The starting design is a 70-residue minibinder with two helices, set against a 2-amino-4-hydroxy-6-hydroxymethyldihydropteridine diphosphokinase from Clostridia.

Target: MADPENLAYISIGSNLGDRAENCRRAMAAIQDHSLQVTKASRLYLTEPVGGIEQPWFANQVVEVRTTLAPRELLARLLAVEHEMGRVRQERWGPRIIDLDLLLYGDRVVQEPDLILPHPRLGERAFVLVPLAEIVPEVKLPNGVSAKNHLHNNQFSEKVLPWPAEDGIIQTDGITFA

Starting design: NKIEDLIIIAVSEIYDIKDYLKKLKKLKKKAKKGGNGKKYKKKIKKTKKKLIRKIKFLFKVIKILKKLLQ

Co-folded model of the target and the binder:
Amino acid sequence: MADPENLAYISIGSNLGDRAENCRRAMAAIQDHSLQVTKASRLYLTEPVGGIEQPWFANQVVEVRTTLAPRELLARLLAVEHEMGRVRQERWGPRIIDLDLLLYGDRVVQEPDLILPHPRLGERAFVLVPLAEIVPEVKLPNGVSAKNHLHNNQFSEKVLPWPAEDGIIQTDGITFA
Amino acid sequence: NKIEDLIIIAVSEIYDIKDYLKKLKKLKKKAKKGGNGKKYKKKIKKTKKKLIRKIKFLFKVIKILKKLLQ
Repeated sequence: MADPENLAYISIGSNLGDRAENCRRAMAAIQDHSLQVTKASRLYLTEPVGGIEQPWFANQVVEVRTTLAPRELLARLLAVEHEMGRVRQERWGPRIIDLDLLLYGDRVVQEPDLILPHPRLGERAFVLVPLAEIVPEVKLPNGVSAKNHLHNNQFSEKVLPWPAEDGIIQTDGITFA
Repeated sequence: NKIEDLIIIAVSEIYDIKDYLKKLKKLKKKAKKGGNGKKYKKKIKKTKKKLIRKIKFLFKVIKILKKLLQ
């Protein structure tokens, strides 16, 4: 019998506290018997969008295998956000964790509180760079692969590799040992 | 721009260092109050190790920046 599970892609971001640890904790928190991470991009250091001065983000994208339906998966993500971000005081400021559902198999969903593929998927380098790392050939809403979309377009926000624990420094494709 | 990217990385490391120092202050307070001092000593050691690693990395970034600005 073929596995009834589906593949989905989730953006994980944090710009408050121990940003890398928060992403790791969120990745652990979303998993159970019904949802397992099967691929994880590296972490990236990303420029905040929206013109508000705030700390830069740790961002990554994960592939998950899940038996949850799209709305159930969204509810799981919102529950983890709520639990981790319970003490947030500002609406526009730094966030302990952001979880966004990007893609769910080939599904197209157009509901008031659930739109798949994510409506801004093609506009956000901080999602596209890690997504293209783990699934370069995945199709965006315009029919173009994530890899080709990144190659063919310019994005204003900076996306840098997150500093590795091995002390290697990377900038715009240049590595310092 | 290589210099700009390195400055961004340095600022980000400073943010993490400040956060770890704040965390260490809280853990040291809890260790004094609690009967579970062994648990907090382990967390303090782990946090100190991460902090030292971040500081060493920041100095490495600064060294590269100084070389590029000569």

The binder's first helix runs past the target's Lys158, Leu160 and Trp56 to the loop holding Gly17 and Asp18, with the target's Arg19 alongside. The second helix lies against the target's stretch from Pro163 to Phe176. All structures and binding effects here come from computation, and none is measured. Each mutant is compared with the parent, meaning the best design so far.

By your best estimate, does Tyr15 to Val strengthen, weaken or preserve binding?

Prediction: Weakens it. Tyr15, in the first helix, hydrogen-bonds to the backbone of the target's Gly17 and rests against its Arg19 and Pro55. Valine only grazes Arg19, and the binder's Asp19 also loses its hold on the loop. Valine is probably too short to span the gap, and it has no hydroxyl to offer.

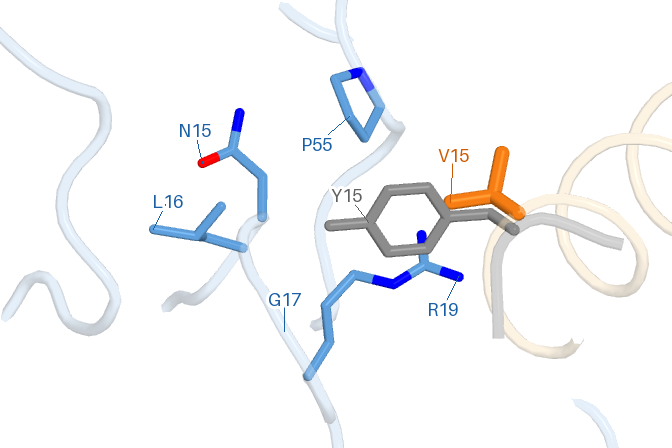
Tyr15 to Val near the target's Gly17, Arg19 and Pro55, with the old side chain gray, the new one orange and target residues blue. Each close-up shows one of several predicted models, with close polar atoms joined by dashes; a bond that most other predictions lack is treated as absent in the text.

Is predicted binding diminished by Asp16 to Thr together with Lys60 to His?

Prediction: Yes, diminished. In the first helix, Asp16's salt bridge with the target's Arg19 becomes a hydrogen bond. In the second, Lys60 reaches the backbone of the target's Gly167 and Ala177 and leans on its Ile169, whereas histidine just brushes Ala177. Lost charge or lost reach could each be responsible.

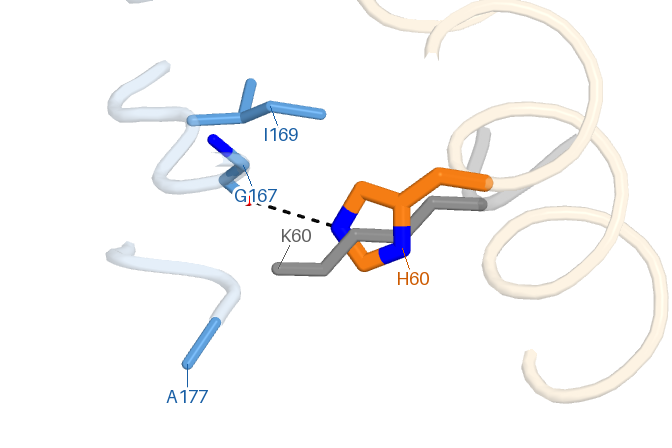
Lys60 to His beside the target's Gly167, Ile169 and Ala177.

Does Val11 to Lys, paired with Ile64 to Leu, favour or disfavour binding?

Prediction: It favours binding. Position 11, in the first helix, has no lasting target contact with either residue. Position 64, in the second, meets the target's Phe176 both before and after, while the binder's Lys60 slips off the target's Ile169. These contacts do not explain the gain. Both new residues suit helices better than the beta-branched ones they replace, which may help, but neither can be credited alone. This mutant becomes the parent.

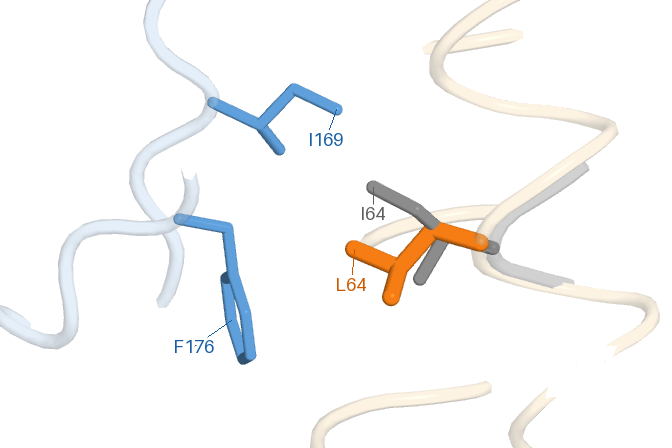
Ile64 to Leu beside the target's Ile169 and Phe176.

Can you tell whether Lys50 to Tyr with Arg53 to Lys improves or worsens binding?

Prediction: Worsens it greatly. In the parent's second helix, Lys50 forms a salt bridge with the target's Asp18, and Arg53 lies against its Glu165. The mutant cannot be placed reliably, so its contacts are unknown. Removing a positive charge from this acidic neighbourhood is a plausible cause, though the swaps are not tested separately.

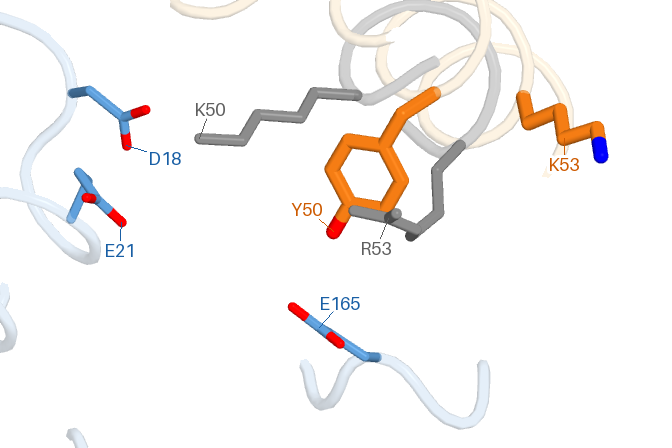
Lys50 to Tyr and Arg53 to Lys, laid onto the parent's pose near the target's Asp18, Glu21 and Glu165.

Does Lys23 to Tyr damage binding, in your assessment?

Prediction: It does; binding suffers badly. Lys23, in the first helix, pairs with the target's Asp18 in the starting design but has no persistent partner in this parent. With tyrosine, no dependable binding position emerges. The parent's contacts leave so large a loss unexplained.

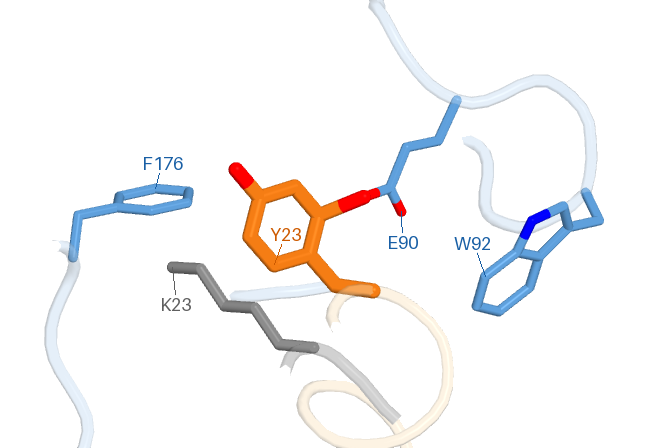
Lys23 to Tyr, with the target's Glu90, Trp92 and Phe176.

In which direction, if any, does Tyr15 to Glu move binding?

Prediction: Downward; binding deteriorates. Glutamate keeps none of the tyrosine's contacts with the target's Gly17, Arg19 and Pro55. The binder's Ser12 and Asp19 lose hydrogen bonds too, although its Glu13 gains contact with the target's Pro163. Taken with valine, this suggests that the site needs a broad ring with a hydrogen-bonding tip, and that a charge complementary to Arg19 is no substitute.

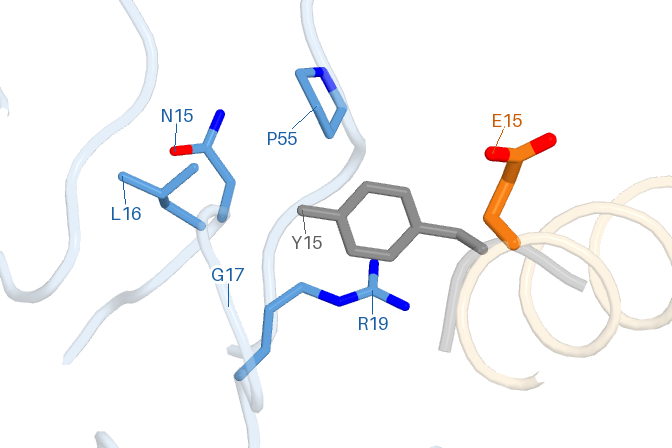
Tyr15 to Glu near the target's Gly17, Arg19 and Pro55.

Would you estimate that Lys54 to Phe plus Val61 to Trp strengthens, weakens or preserves binding?

Prediction: Weakens it, by this estimate. Both sit in the second helix. Lys54 skims the target's Trp162, and phenylalanine finds no regular partner. Val61 rests on the target's Ile169, but tryptophan meets its Pro163 instead. The binder's Ile9 and Phe57 gain contacts nearby, while its Asp5 and Leu6 leave the target's Thr171. The added bulk may disturb how the helices sit.

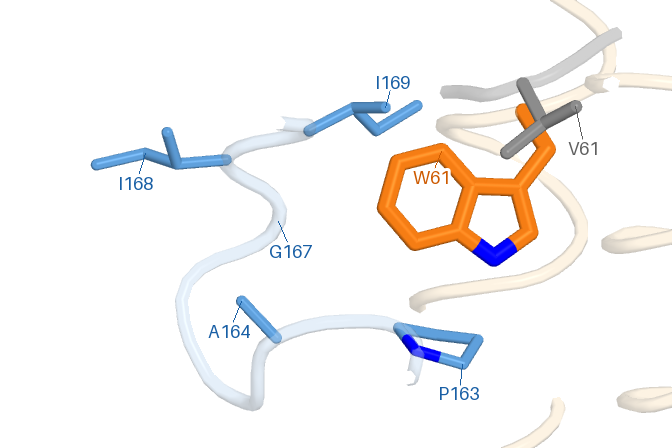
Val61 to Trp beside the target's Pro163 and Ile169.

Is modelled binding diminished when Asp16 to Ile accompanies Tyr20 to Ile?

Prediction: Yes, severely. In the parent's first helix, Asp16 pairs with the target's Arg19, and Tyr20 both touches and hydrogen-bonds to its Asp18. The mutant has no trustworthy placement. Isoleucine can make neither polar interaction, which probably matters against these charged residues, but each swap's share is unknown.

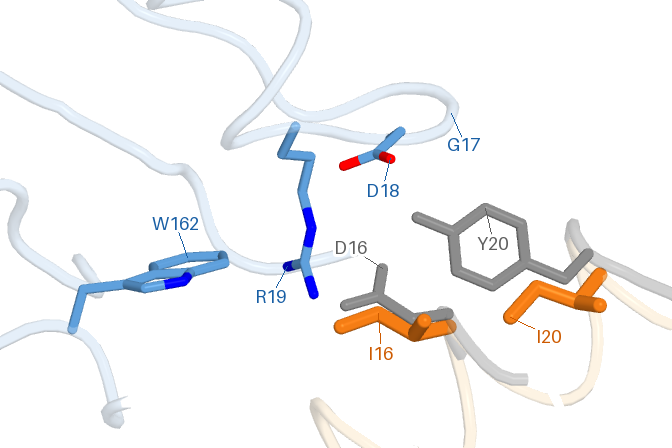
Asp16 to Ile and Tyr20 to Ile near the target's Asp18 and Arg19.

Would you say Tyr20 to Asn favours or disfavours binding?

Prediction: It strongly disfavours binding. The binder shifts, and position 20 leaves the target's Asp18 for its Thr171, which the binder's Asp5 and Leu6 no longer touch. Asparagine can hydrogen-bond, so polarity alone seems insufficient. Tyrosine's length and ring probably matter as well, consistent with the isoleucine-containing mutant.

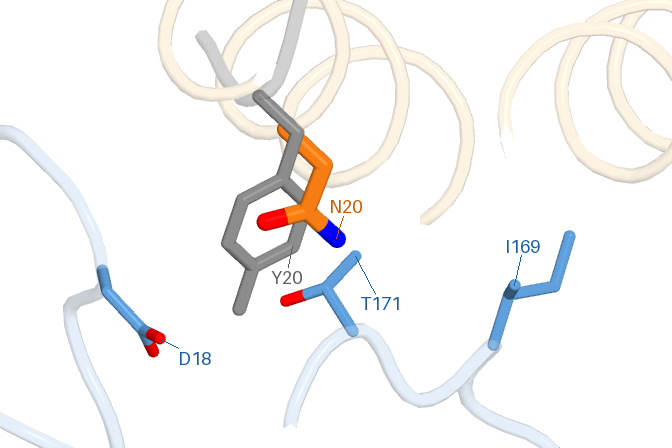
Tyr20 to Asn, with the target's Asp18, Ile169 and Thr171.

Does Glu4 to Gln with Lys26 to Leu improve or worsen binding?

Prediction: Neither; it looks neutral. Both lie in the first helix. Glu4 has only a glancing contact with the target's Lys158, which glutamine gives up, and position 26 stays clear of the target either way. Little seems to be at stake, and the parent is kept.

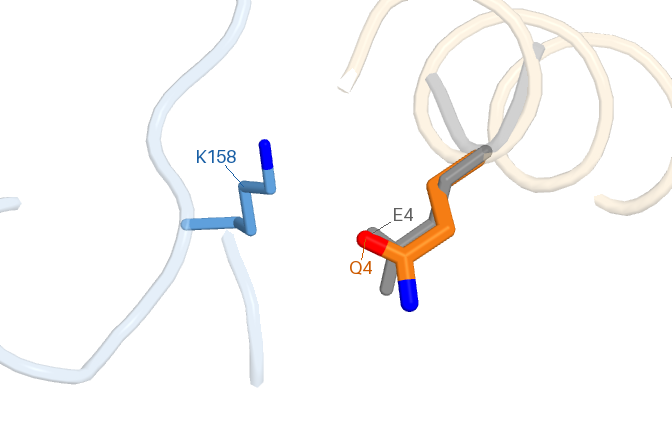
Glu4 to Gln beside the target's Lys158.

How do you assess Lys2 to Ile: does it damage binding?

Prediction: It does, heavily. Lys2, near the start of the first helix, lies against the target's Phe176, and the mutant yields no credible arrangement. Its positive charge might suit the target's nearby Asp172, but no salt bridge is seen, so the cause is uncertain.

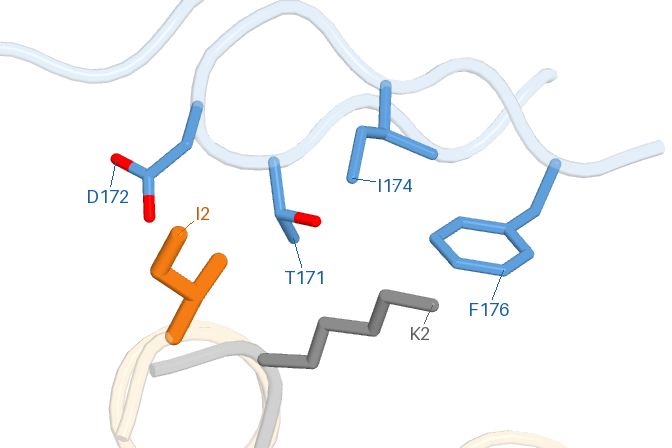
Lys2 to Ile, laid onto the parent's pose near the target's Thr171, Asp172 and Phe176.

Which way, if at all, does binding change with Asp19 to Thr?

Prediction: Upward; binding improves. Threonine keeps this first-helix position against the target's Gly17 but gives up the hydrogen bond to the backbone of its Asp18. The binder's Lys50 and Arg53 gain salt bridges with the target's Glu21 and Glu165, respectively. The binder's Asp5 is no longer close to the target's like-charged Asp172, and Leu64 leaves the target's Phe176. Removing a negative charge beside Asp18 plausibly outweighs the lost bond. This mutant becomes the parent.

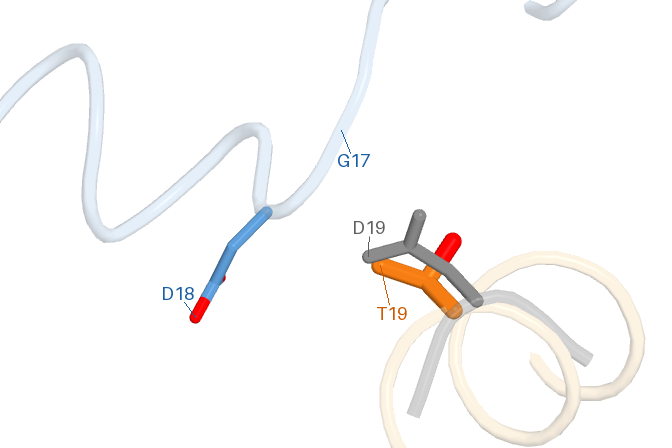
Asp19 to Thr beside the target's Gly17 and Asp18.

What is your estimate for Leu21 to Ile: stronger, weaker or preserved binding?

Prediction: Preserved, by this estimate. Neither residue makes steady contact with the target from this first-helix position, and their similar size and hydrophobicity probably leave the binder little changed. The parent stays.

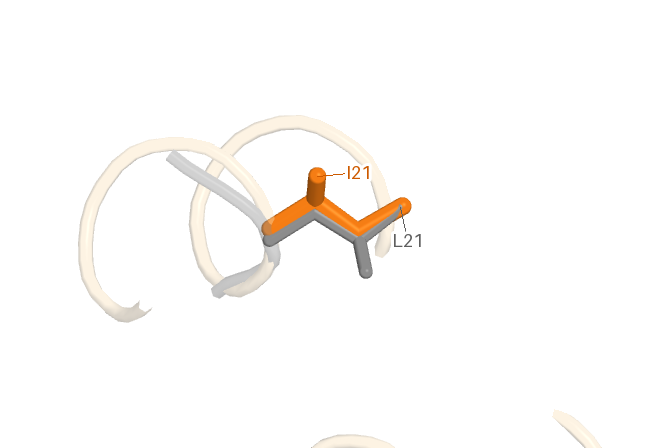
Leu21 to Ile, with no target residue close enough to draw.

Is predicted binding diminished by Lys2 to Ile in this parent?

Prediction: Yes, greatly. Here Lys2 touches the target's Thr171, whereas isoleucine has no stable partner. The binder shifts, its Leu6 leaves Thr171 and its Tyr20 leaves the target's Asp18, which pairs with the binder's Lys23 instead. Both isoleucine results suggest that the long, charged lysine helps seat this end of the helix.

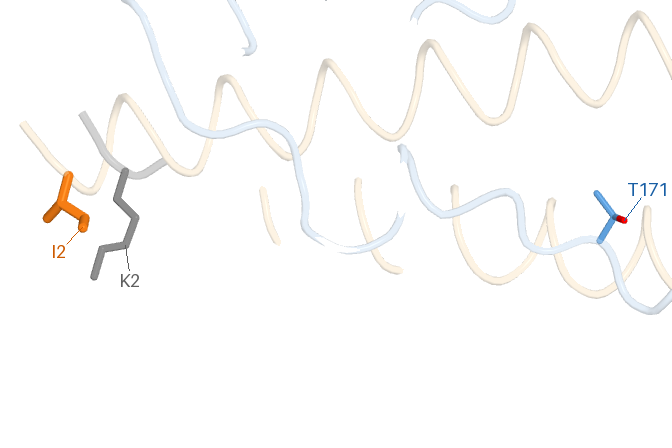
Lys2 to Ile, with the target's Thr171.

Does combining Lys2 to Tyr with Ile8 to Arg favour or disfavour binding?

Prediction: It sharply disfavours binding. The binder moves, and position 2 trades the target's Thr171 for its Leu68, Glu72 and Arg76. Ile8, in the first helix, nestles against the target's Trp56, Lys158 and Leu160, and arginine retains none of these contacts. A positive charge probably fits that largely nonpolar patch poorly, but replacing Lys2 is costly even alone, so Arg8 cannot be singled out.

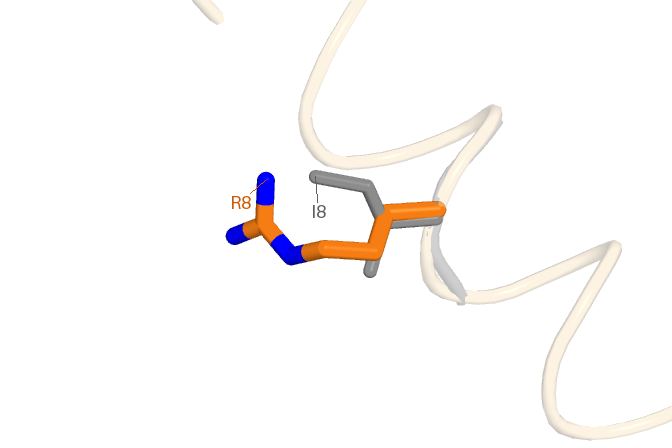
Ile8 to Arg, with the old binder laid onto the new pose and no target residue close enough to draw.

Can you tell whether Lys23 to Tyr improves or worsens binding in the present parent?

Prediction: Worsens it greatly. Lys23 now sits near the target's Arg25, so removing its charge might seem helpful, yet the mutant again cannot be placed with confidence. The contacts do not account for the loss in either parent.

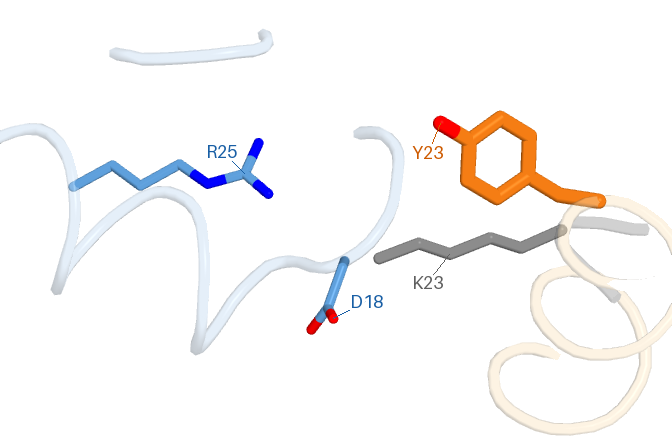
Lys23 to Tyr, laid onto the parent's pose near the target's Asp18 and Arg25.

The best design overall carries Val11 to Lys, Asp19 to Thr and Ile64 to Leu. Its interface is modelled with confidence, and its predicted binding is far better than the starting design's.

Final design: NKIEDLIIIAKSEIYDIKTYLKKLKKLKKKAKKGGNGKKYKKKIKKTKKKLIRKIKFLFKVIKLLKKLLQ

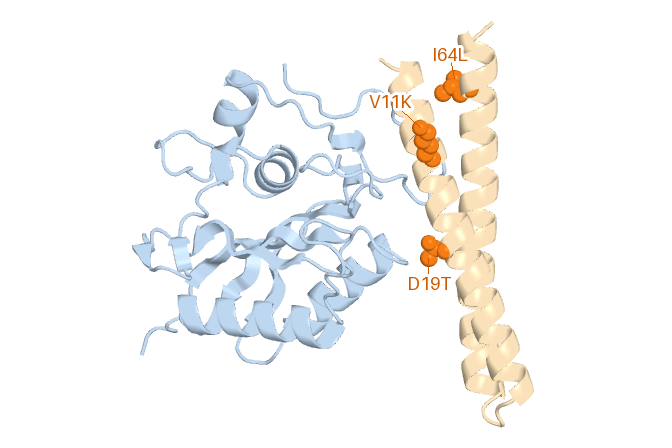
The final complex, with the target pale blue, the binder pale orange and side chains that differ from the start as orange spheres.

The predictions favour a binder that holds the target's Gly17 to Arg19 segment with tyrosines at 15 and 20 and a small, uncharged threonine at 19. They also favour keeping complementary charges, with Asp16 facing the target's Arg19, Lys50 its Asp18 and Glu21, and Arg53 its Glu165, although these positions are changed only in paired swaps.

Nonpolar contacts complete the modelled interface. Ile8 meets the target's Trp56 and Leu160, while Phe57, Val61 and Leu64 gather around its Ile169, with the long Lys60 reaching the backbone of its Gly167. Lysines at 2 and 23 are preferred for less evident reasons, whereas positions 4, 21 and 26 tolerate the swaps tried. The predictions argue against shortening either tyrosine, placing a negative charge at 19, or introducing large aromatics at 54 and 61 together.